Biochemist: The target is a putative pre-16S rRNA nuclease from Alphaproteobacteria.

Target sequence: MPICKPNELINLISSSQRLLGLDLGSKTIGISLSDSQHVVASPITTIKRSKFRSDANIIIQLILENDIGGLVIGLPKNMDGTEGPRCQSTRQFAKSFLEIHELPITFWDERLTTAEVERILIQEADMSRKRRGKIIDKMAAGVILQSFLNYHKSYSIL

Starting binder sequence: MITRRELQRRHFRLQFEQRLRNPDLSEEDFLDKARVQLRISFRAYFGRPIGRRELKRVFREFRREARRLLRR

The two are predicted to dock like this:
Amino acid sequence: MPICKPNELINLISSSQRLLGLDLGSKTIGISLSDSQHVVASPITTIKRSKFRSDANIIIQLILENDIGGLVIGLPKNMDGTEGPRCQSTRQFAKSFLEIHELPITFWDERLTTAEVERILIQEADMSRKRRGKIIDKMAAGVILQSFLNYHKSYSIL
Amino acid sequence: MITRRELQRRHFRLQFEQRLRNPDLSEEDFLDKARVQLRISFRAYFGRPIGRRELKRVFREFRREARRLLRR
Repeated sequence: MPICKPNELINLISSSQRLLGLDLGSKTIGISLSDSQHVVASPITTIKRSKFRSDANIIIQLILENDIGGLVIGLPKNMDGTEGPRCQSTRQFAKSFLEIHELPITFWDERLTTAEVERILIQEADMSRKRRGKIIDKMAAGVILQSFLNYHKSYSIL
Repeated sequence: MITRRELQRRHFRLQFEQRLRNPDLSEEDFLDKARVQLRISFRAYFGRPIGRRELKRVFREFRREARRLLRR
């Protein structure tokens, strides 16, 4: 049950537990946190990647400190919907993490998340292309998690 | 369903937690990220963008409160 579908995740955790979002990059791991009612998300920190065990221990400490019931990990699919080496890496990270600390994990398709946010930045903030790139990179983990929360809200209401 | 004020309050609580975890992050970078995330969360929840005037007012109050609590 640890790896689950997006529509299963919140049903597997306590109603008061929060979620942690992960953006697994080559040099960094972006981390975001939800509120306890799963309405809002925001980036909280970025790990400079080193050894897996060290990185995992930082994440585990965040899980314990914030009463985290589950992880939402960005899945960097190709634009045609196929999975490449980055997705394989992401799935392996999740498997390795579960060997150290068990909790529900779901993957979230990053393709739609990035496009939606870029549209918002263009339409609402009138933001230049260069600045959008910098903001999106810094916001990736928060965007991943907020997109998942919005999916959950829509699924649960309708 | 929560009100605009309640969503904003929850958003600010998360931003405050981020600030405490990253004290070396510049105030301007922190505020830029917080504004972008509020736009995203607000639009996701209410289905419409937060108004420019409302965003400025809300963030002016957030900055003031954050400075008081962090004594900066």

All structures and outcomes here are computed predictions, not measurements.

The first design changes the binder from Q to H at position 15 and S to W at position 41. Predict the consequence for target engagement.

Structural biologist: Probably far weaker engagement. In the starting binder, our baseline, Q15 on helix 1 hydrogen-bonds to target S42, and S41 on helix 2 to target Q146. The variant cannot be placed reliably on the target. Tryptophan may be too bulky, but either mutation could be responsible, and neither is kept.

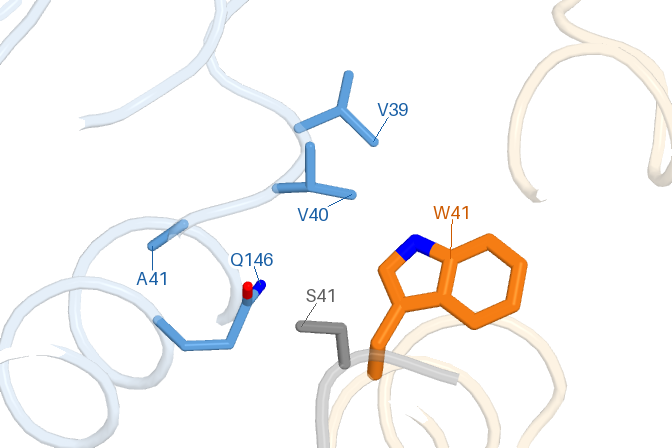
S to W at binder position 41, with the old side chain gray, the new one orange, and target V39, V40, A41 and Q146 blue. Dashes in these pictures mark polar contacts in a single prediction; the discussion ignores those that don't recur across predictions.

Biochemist: Would you expect E to Q at position 17, with R to E at position 39, to help the binder engage?

Structural biologist: No, they should hinder engagement, so the baseline stands. On helix 1, position 17 trades a salt bridge with target R18 for a hydrogen bond. On helix 2, R39 lies against target E124 and A125, while its replacement meets I120 and puts negative charge beside E124. Either change in charge could hurt.

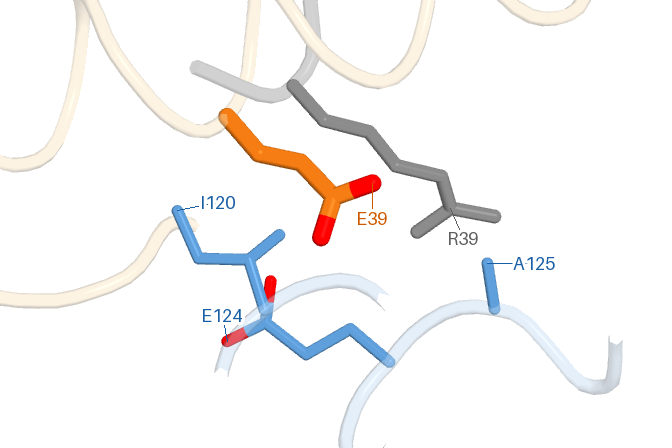
R to E at position 39, with target I120, E124 and A125.

Biochemist: True or false: K to E at position 33 makes this a weaker binder.

Structural biologist: False, it is predicted to become stronger. This helix 2 residue keeps its contact with target M139 and gains a salt bridge to K138. Replacing a positive charge near that lysine with a negative one plausibly explains the gain. This design becomes the baseline.

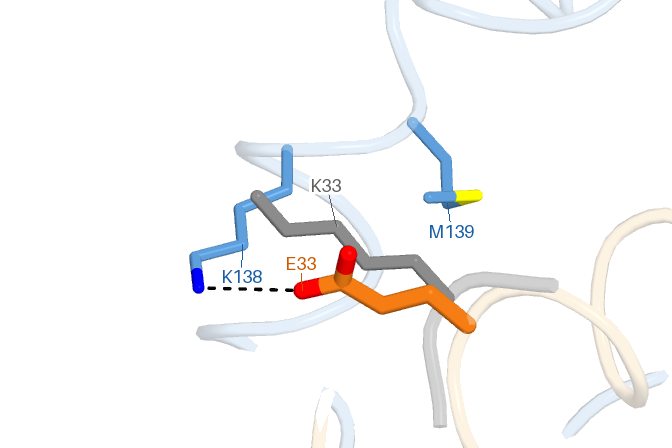
K to E at position 33, with target K138 and M139.

Biochemist: Is the variant with R to K at position 35 and Y to F at position 45 a stronger binder?

Structural biologist: No, it's modelled as weaker, and both helix 2 mutations are dropped. Binder R35 forms a salt bridge with target E124 that the shorter lysine fails to hold. Phenylalanine still rests against target V39 and K153, but the backbone hydrogen bond to K153 disappears. Both losses may contribute.

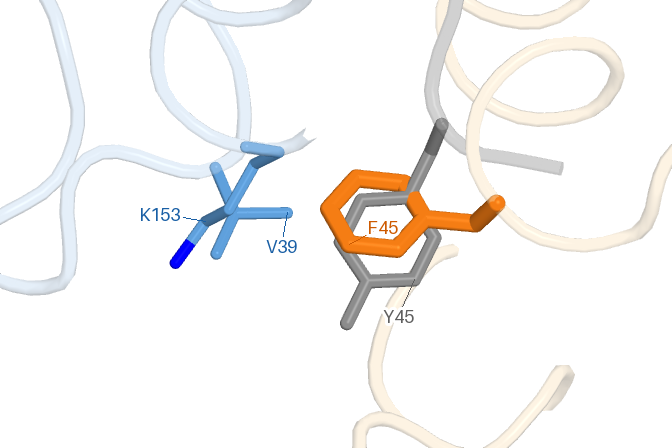
Y to F at position 45, with target V39 and K153.

Biochemist: Predict the consequence of I to V at position 2 and S to D at position 41.

Structural biologist: Probably much weaker engagement, so neither stays. Position 2, in a loop, touches target V39 either way. At position 41, serine's hydrogen bond to target Q146 is lost, and aspartate only grazes A41 and Q146. An unpartnered charge there seems the likelier problem, though the pairing leaves that open.

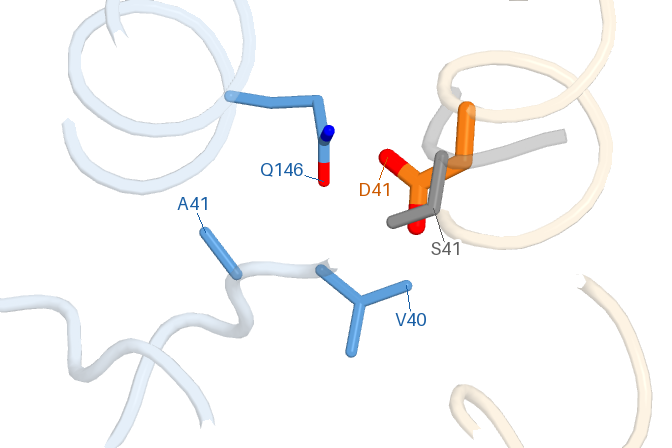
S to D at position 41, with target V40, A41 and Q146.

Biochemist: Would you expect V to I at position 36 and Y to A at position 45 to help?

Structural biologist: No, predicted engagement seems unaffected, and the baseline stays. On helix 2, isoleucine keeps valine's contacts with target L121, I135 and M139 and also reaches E124. Alanine gives up tyrosine's hold on target V39 and K153. Both mutations may be tolerated, or a gain may offset a loss.

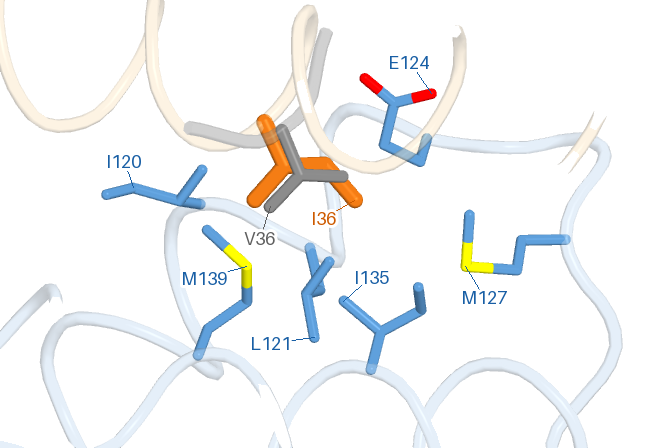
V to I at position 36, with target L121, E124, I135 and M139.

Biochemist: True or false: R to D at position 21 weakens binding.

Structural biologist: True, computed binding becomes weaker. From helix 1, R21 lies against target I44 and hydrogen-bonds to N66. Aspartate makes no lasting contact, presumably because it is too short to span the gap. The arginine stays.

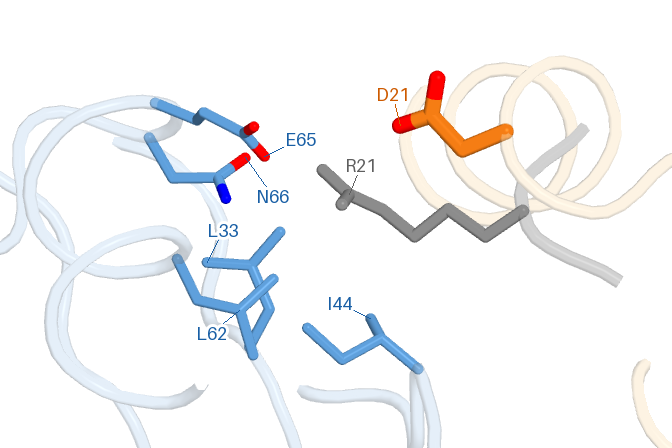
R to D at position 21, with target I44, E65 and N66.

Biochemist: Is the variant with Q to E at position 18 a stronger binder?

Structural biologist: No, it's expected to be weaker and is set aside. This helix 1 glutamine only brushes target S42, P43 and I44, while glutamate settles against I44. A charge beside that hydrophobic side chain may be costly. Elsewhere, binder R35 loses its salt bridge to target E124.

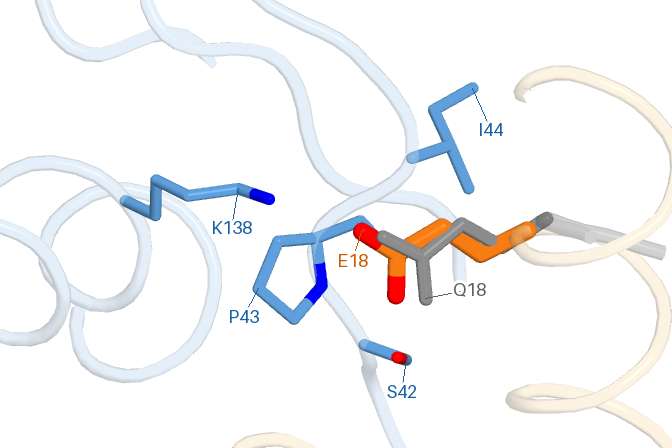
Q to E at position 18, with target S42, P43 and I44.

Biochemist: Predict the consequence of S to L at position 41 for target engagement.

Structural biologist: Probably stronger engagement. Serine's hydrogen bond to target Q146 gives way to leucine packing against both V40 and Q146. Covering the nonpolar valine seems to be worth more than a hydrogen bond that water can replace. L41 joins E33 in the baseline.

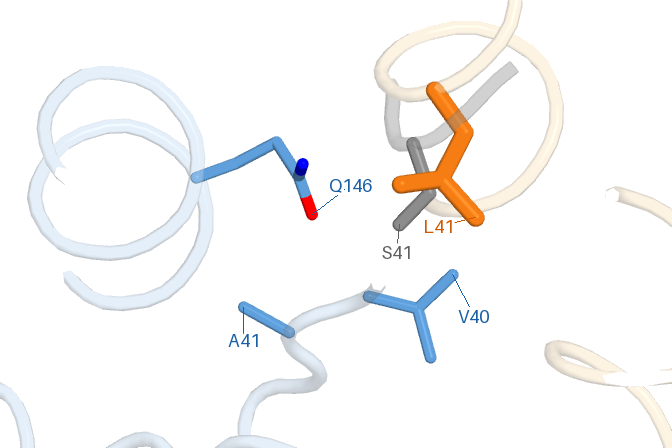
S to L at position 41, with target V40, A41 and Q146.

Biochemist: Would you expect E to M at position 33 to help?

Structural biologist: No, modelled engagement seems unaffected, so E33 remains. Methionine loses the salt bridge to target K138 but still touches K138 and M139, and adds I135. Nonpolar packing may compensate for the charge pair. Part of glutamate's earlier benefit may also come simply from removing the binder's lysine.

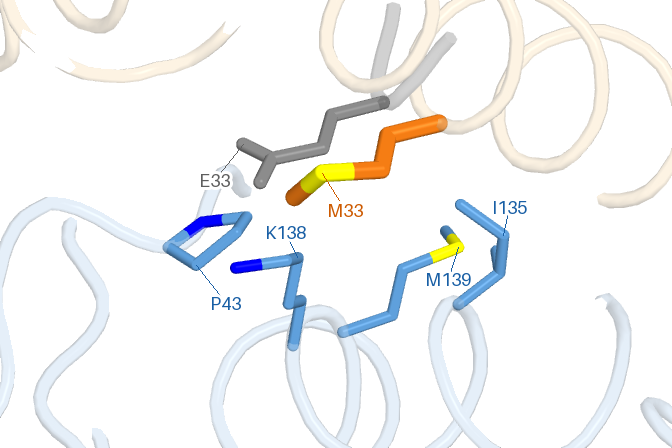
E to M at position 33, with target I135, K138 and M139.

Biochemist: True or false: A to N at position 44 makes this a weaker binder.

Structural biologist: True, it is predicted to weaken, and alanine stays. On helix 2, A44 skims target Q146 and N150, whereas asparagine hydrogen-bonds to N150. That local gain doesn't explain the result. Binder Q37 and R39 lose hydrogen bonds to the target backbone, so the larger residue may shift the helix.

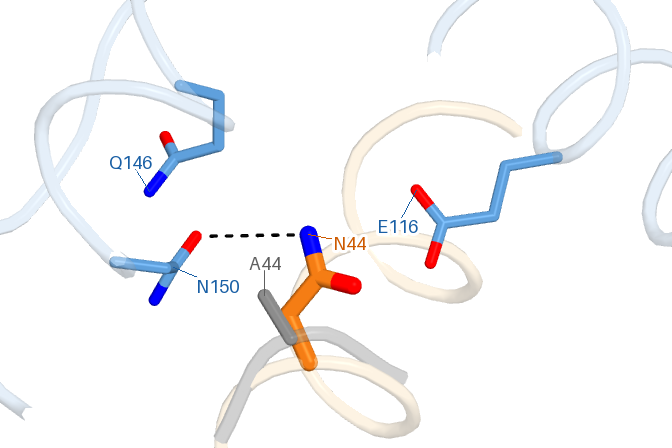
A to N at position 44, with target Q146 and N150.

Biochemist: Is the variant with R to F at position 35 a stronger binder?

Structural biologist: No, it's computed to be far weaker, so R35 is retained. Arginine lies along target E124 and pairs with its charge, while phenylalanine finds no stable partner. The earlier design with lysine here also loses this salt bridge, which suggests that both charge and reach matter.

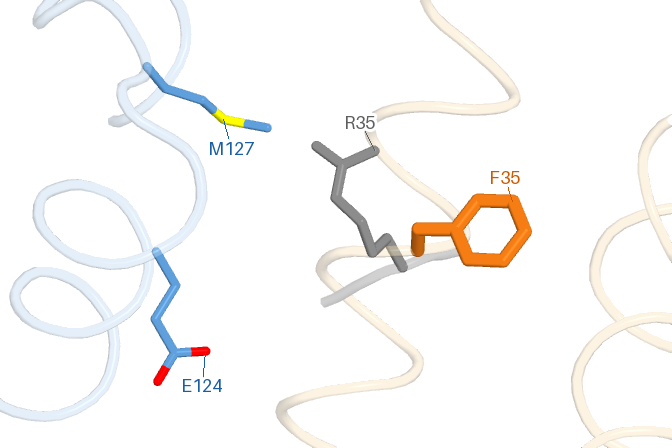
R to F at position 35, with target E124 and M127.

Biochemist: Predict the consequence of R to W at position 10 and Q to L at position 18.

Structural biologist: Probably stronger engagement. On helix 1, R10 has a salt bridge to target D35, a hydrogen bond to target Q37, and contacts with V39 and V40. Tryptophan gives up the polar bonds and spreads its ring over the same residues. Binder Q18 touches target L33 and I44 in this baseline, and leucine keeps only I44, a good nonpolar match. Burying hydrophobic surface may help at either site, so neither gets sole credit. Both enter the baseline.

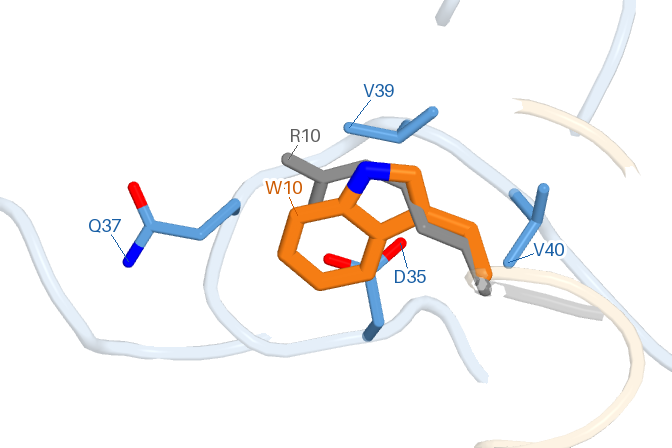
R to W at position 10, with target D35, Q37, V39 and V40.

Biochemist: Would you expect R to M at position 39 to help?

Structural biologist: No, engagement is predicted to stay about level, and the mutation isn't kept. Arginine touches target I120, hydrogen-bonds to Q123 and forms a salt bridge with E124. Methionine simply lies against I120 and E124, so a long nonpolar side chain appears sufficient here.

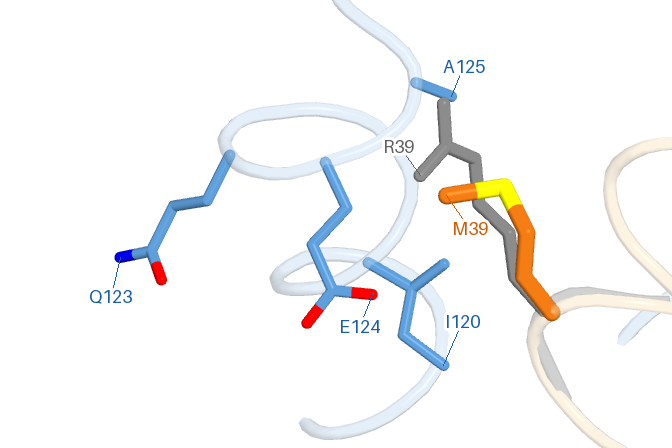
R to M at position 39, with target I120, Q123 and E124.

Biochemist: True or false: D to Y at position 32 weakens binding.

Structural biologist: False; its modelled binding barely shifts. This helix 2 aspartate contacts target M127 and forms a salt bridge with R131. Tyrosine loses the bridge but covers target E124, M127 and I135, apparently an even trade. The baseline keeps D32.

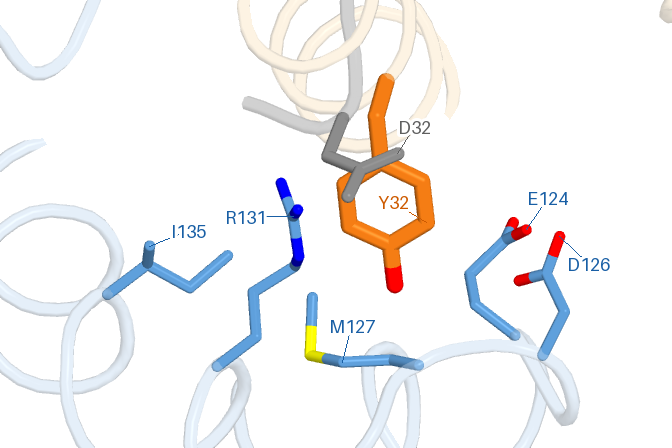
D to Y at position 32, with target E124, M127, R131 and I135.

Biochemist: Is the variant with Q to Y at position 37 and R to Q at position 39 a stronger binder?

Structural biologist: No, it's expected to be weaker, and neither carries forward. On helix 2, tyrosine preserves glutamine's contact with target S42 and hydrogen bond to the A41 backbone, adding a bond to the G142 backbone and wider packing. But position 39 exchanges target I120, Q123 and E124 for A125 alone, and binder V36, I40 and L41 each lose hydrophobic contact. The ring may displace its neighbours, though the two mutations can't be separated.

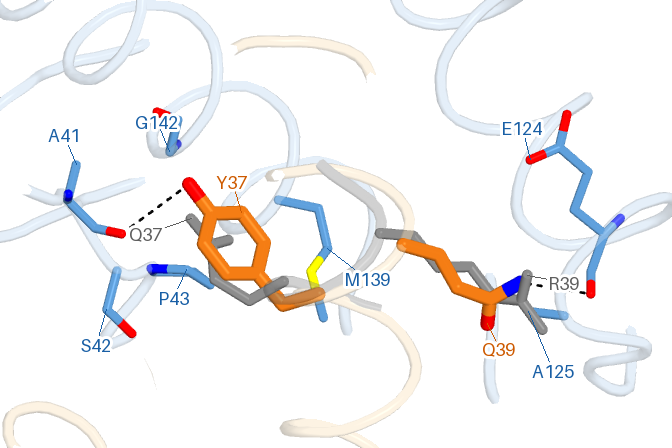
Q to Y at position 37 and R to Q at position 39, with target A41, S42, E124, A125 and G142.

Biochemist: Predict the consequence of E to P at position 28 and D to P at position 32.

Structural biologist: Probably far weaker engagement, leaving the baseline unchanged. Binder E28 only brushes target R131, while D32 pairs with that arginine and touches M127. No trustworthy bound arrangement emerges for the variant. Proline lacks the backbone hydrogen-bond donor a helix needs, so these mutations may distort helix 2.

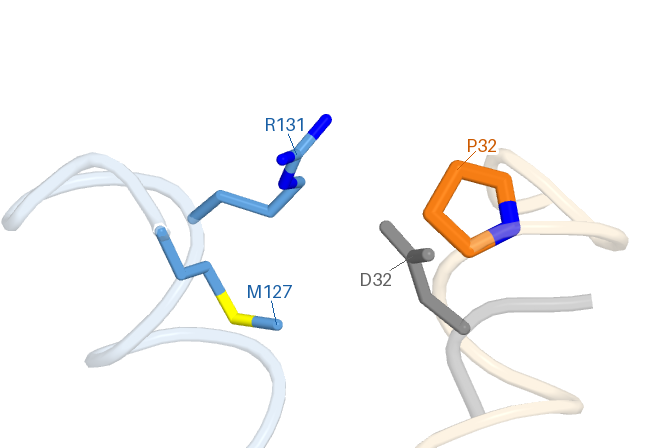
D to P at position 32, with target M127 and R131.

Biochemist: Would you expect L to I at position 14 and R to V at position 35 to help?

Structural biologist: No, they should hinder engagement severely, and both are discarded. In the baseline, L14 on helix 1 nestles against target V40, A41 and S42, and R35 pairs with target E124. The variant's placement is too uncertain to read contacts from. Valine cannot form that salt bridge, and both new side chains branch near the backbone, which may suit these helices less well.

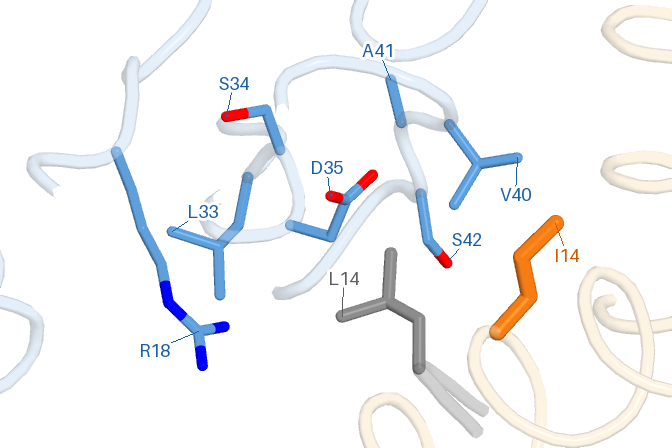
L to I at position 14, laid onto the baseline's pose, with target V40, A41 and S42.

Biochemist: True or false: R to K at position 21, with L to F at position 41, makes this a weaker binder.

Structural biologist: True, it is predicted to become much weaker, so neither is adopted. Lysine keeps the hydrogen bond to target N66, and phenylalanine, like leucine, meets target V40 and Q146, so these contacts don't explain the drop. Elsewhere, binder D32 loses its salt bridge to target R131, and binder Q37 its bond to the target backbone. The ring may alter how helix 2 sits, but the lysine could also contribute.

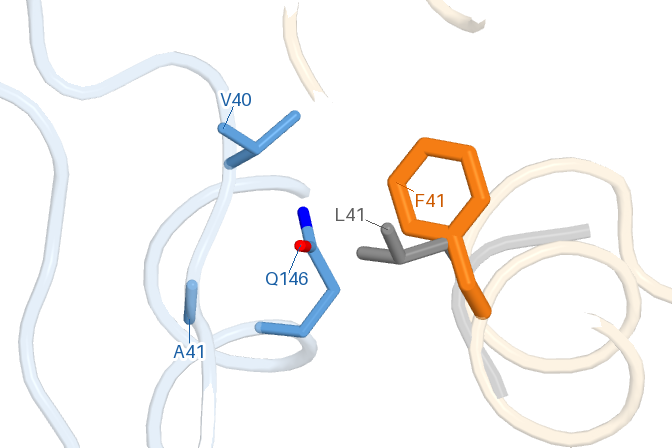
L to F at position 41, with target V40, A41 and Q146.

Biochemist: Which design is best overall?

Structural biologist: The one combining R to W at position 10, Q to L at position 18, K to E at position 33 and S to L at position 41. It is predicted to bind far better than the start, with a confidently modelled interface.

Final binder sequence: MITRRELQRWHFRLQFELRLRNPDLSEEDFLDEARVQLRILFRAYFGRPIGRRELKRVFREFRREARRLLRR

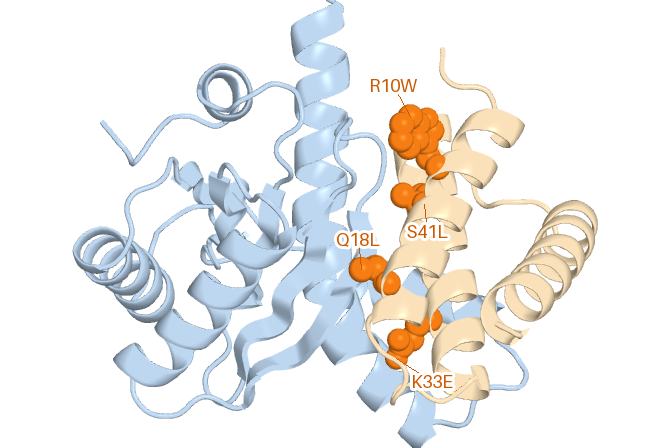
The whole final complex, with the target pale blue, the binder pale orange, and side chains that differ from the start as orange spheres.

Biochemist: What does this target want from a binder?

Structural biologist: The predictions favor two helices that cover its nonpolar patches and complement the nearby charges. On helix 1, binder W10, L14 and L18 supply hydrophobic packing along the target stretch from V39 to I44, though W10 and L18 are supported only as a pair. Binder Q15, E17 and R21 add polar links to target S42, R18 and N66, respectively.

On helix 2, binder V36 and I40 cover the patch formed by target I120, L121, I135, M139 and V143, while binder Q37 bonds to the target backbone. Single mutations give the clearest preferences: leucine at position 41 against target V40, arginine at position 35 for target E124, and glutamate or methionine at position 33 beside target K138. Positions 32 and 39 seem more forgiving, accepting tyrosine and methionine packing, respectively, in place of salt bridges.

The predictions disfavor lysine at binder position 33, acidic residues at 18 and 21, phenylalanine at 35, and asparagine in place of the small alanine at 44. With less certainty, since the evidence comes from paired mutations, they also argue against aspartate or aromatic rings at position 41 and prolines within helix 2.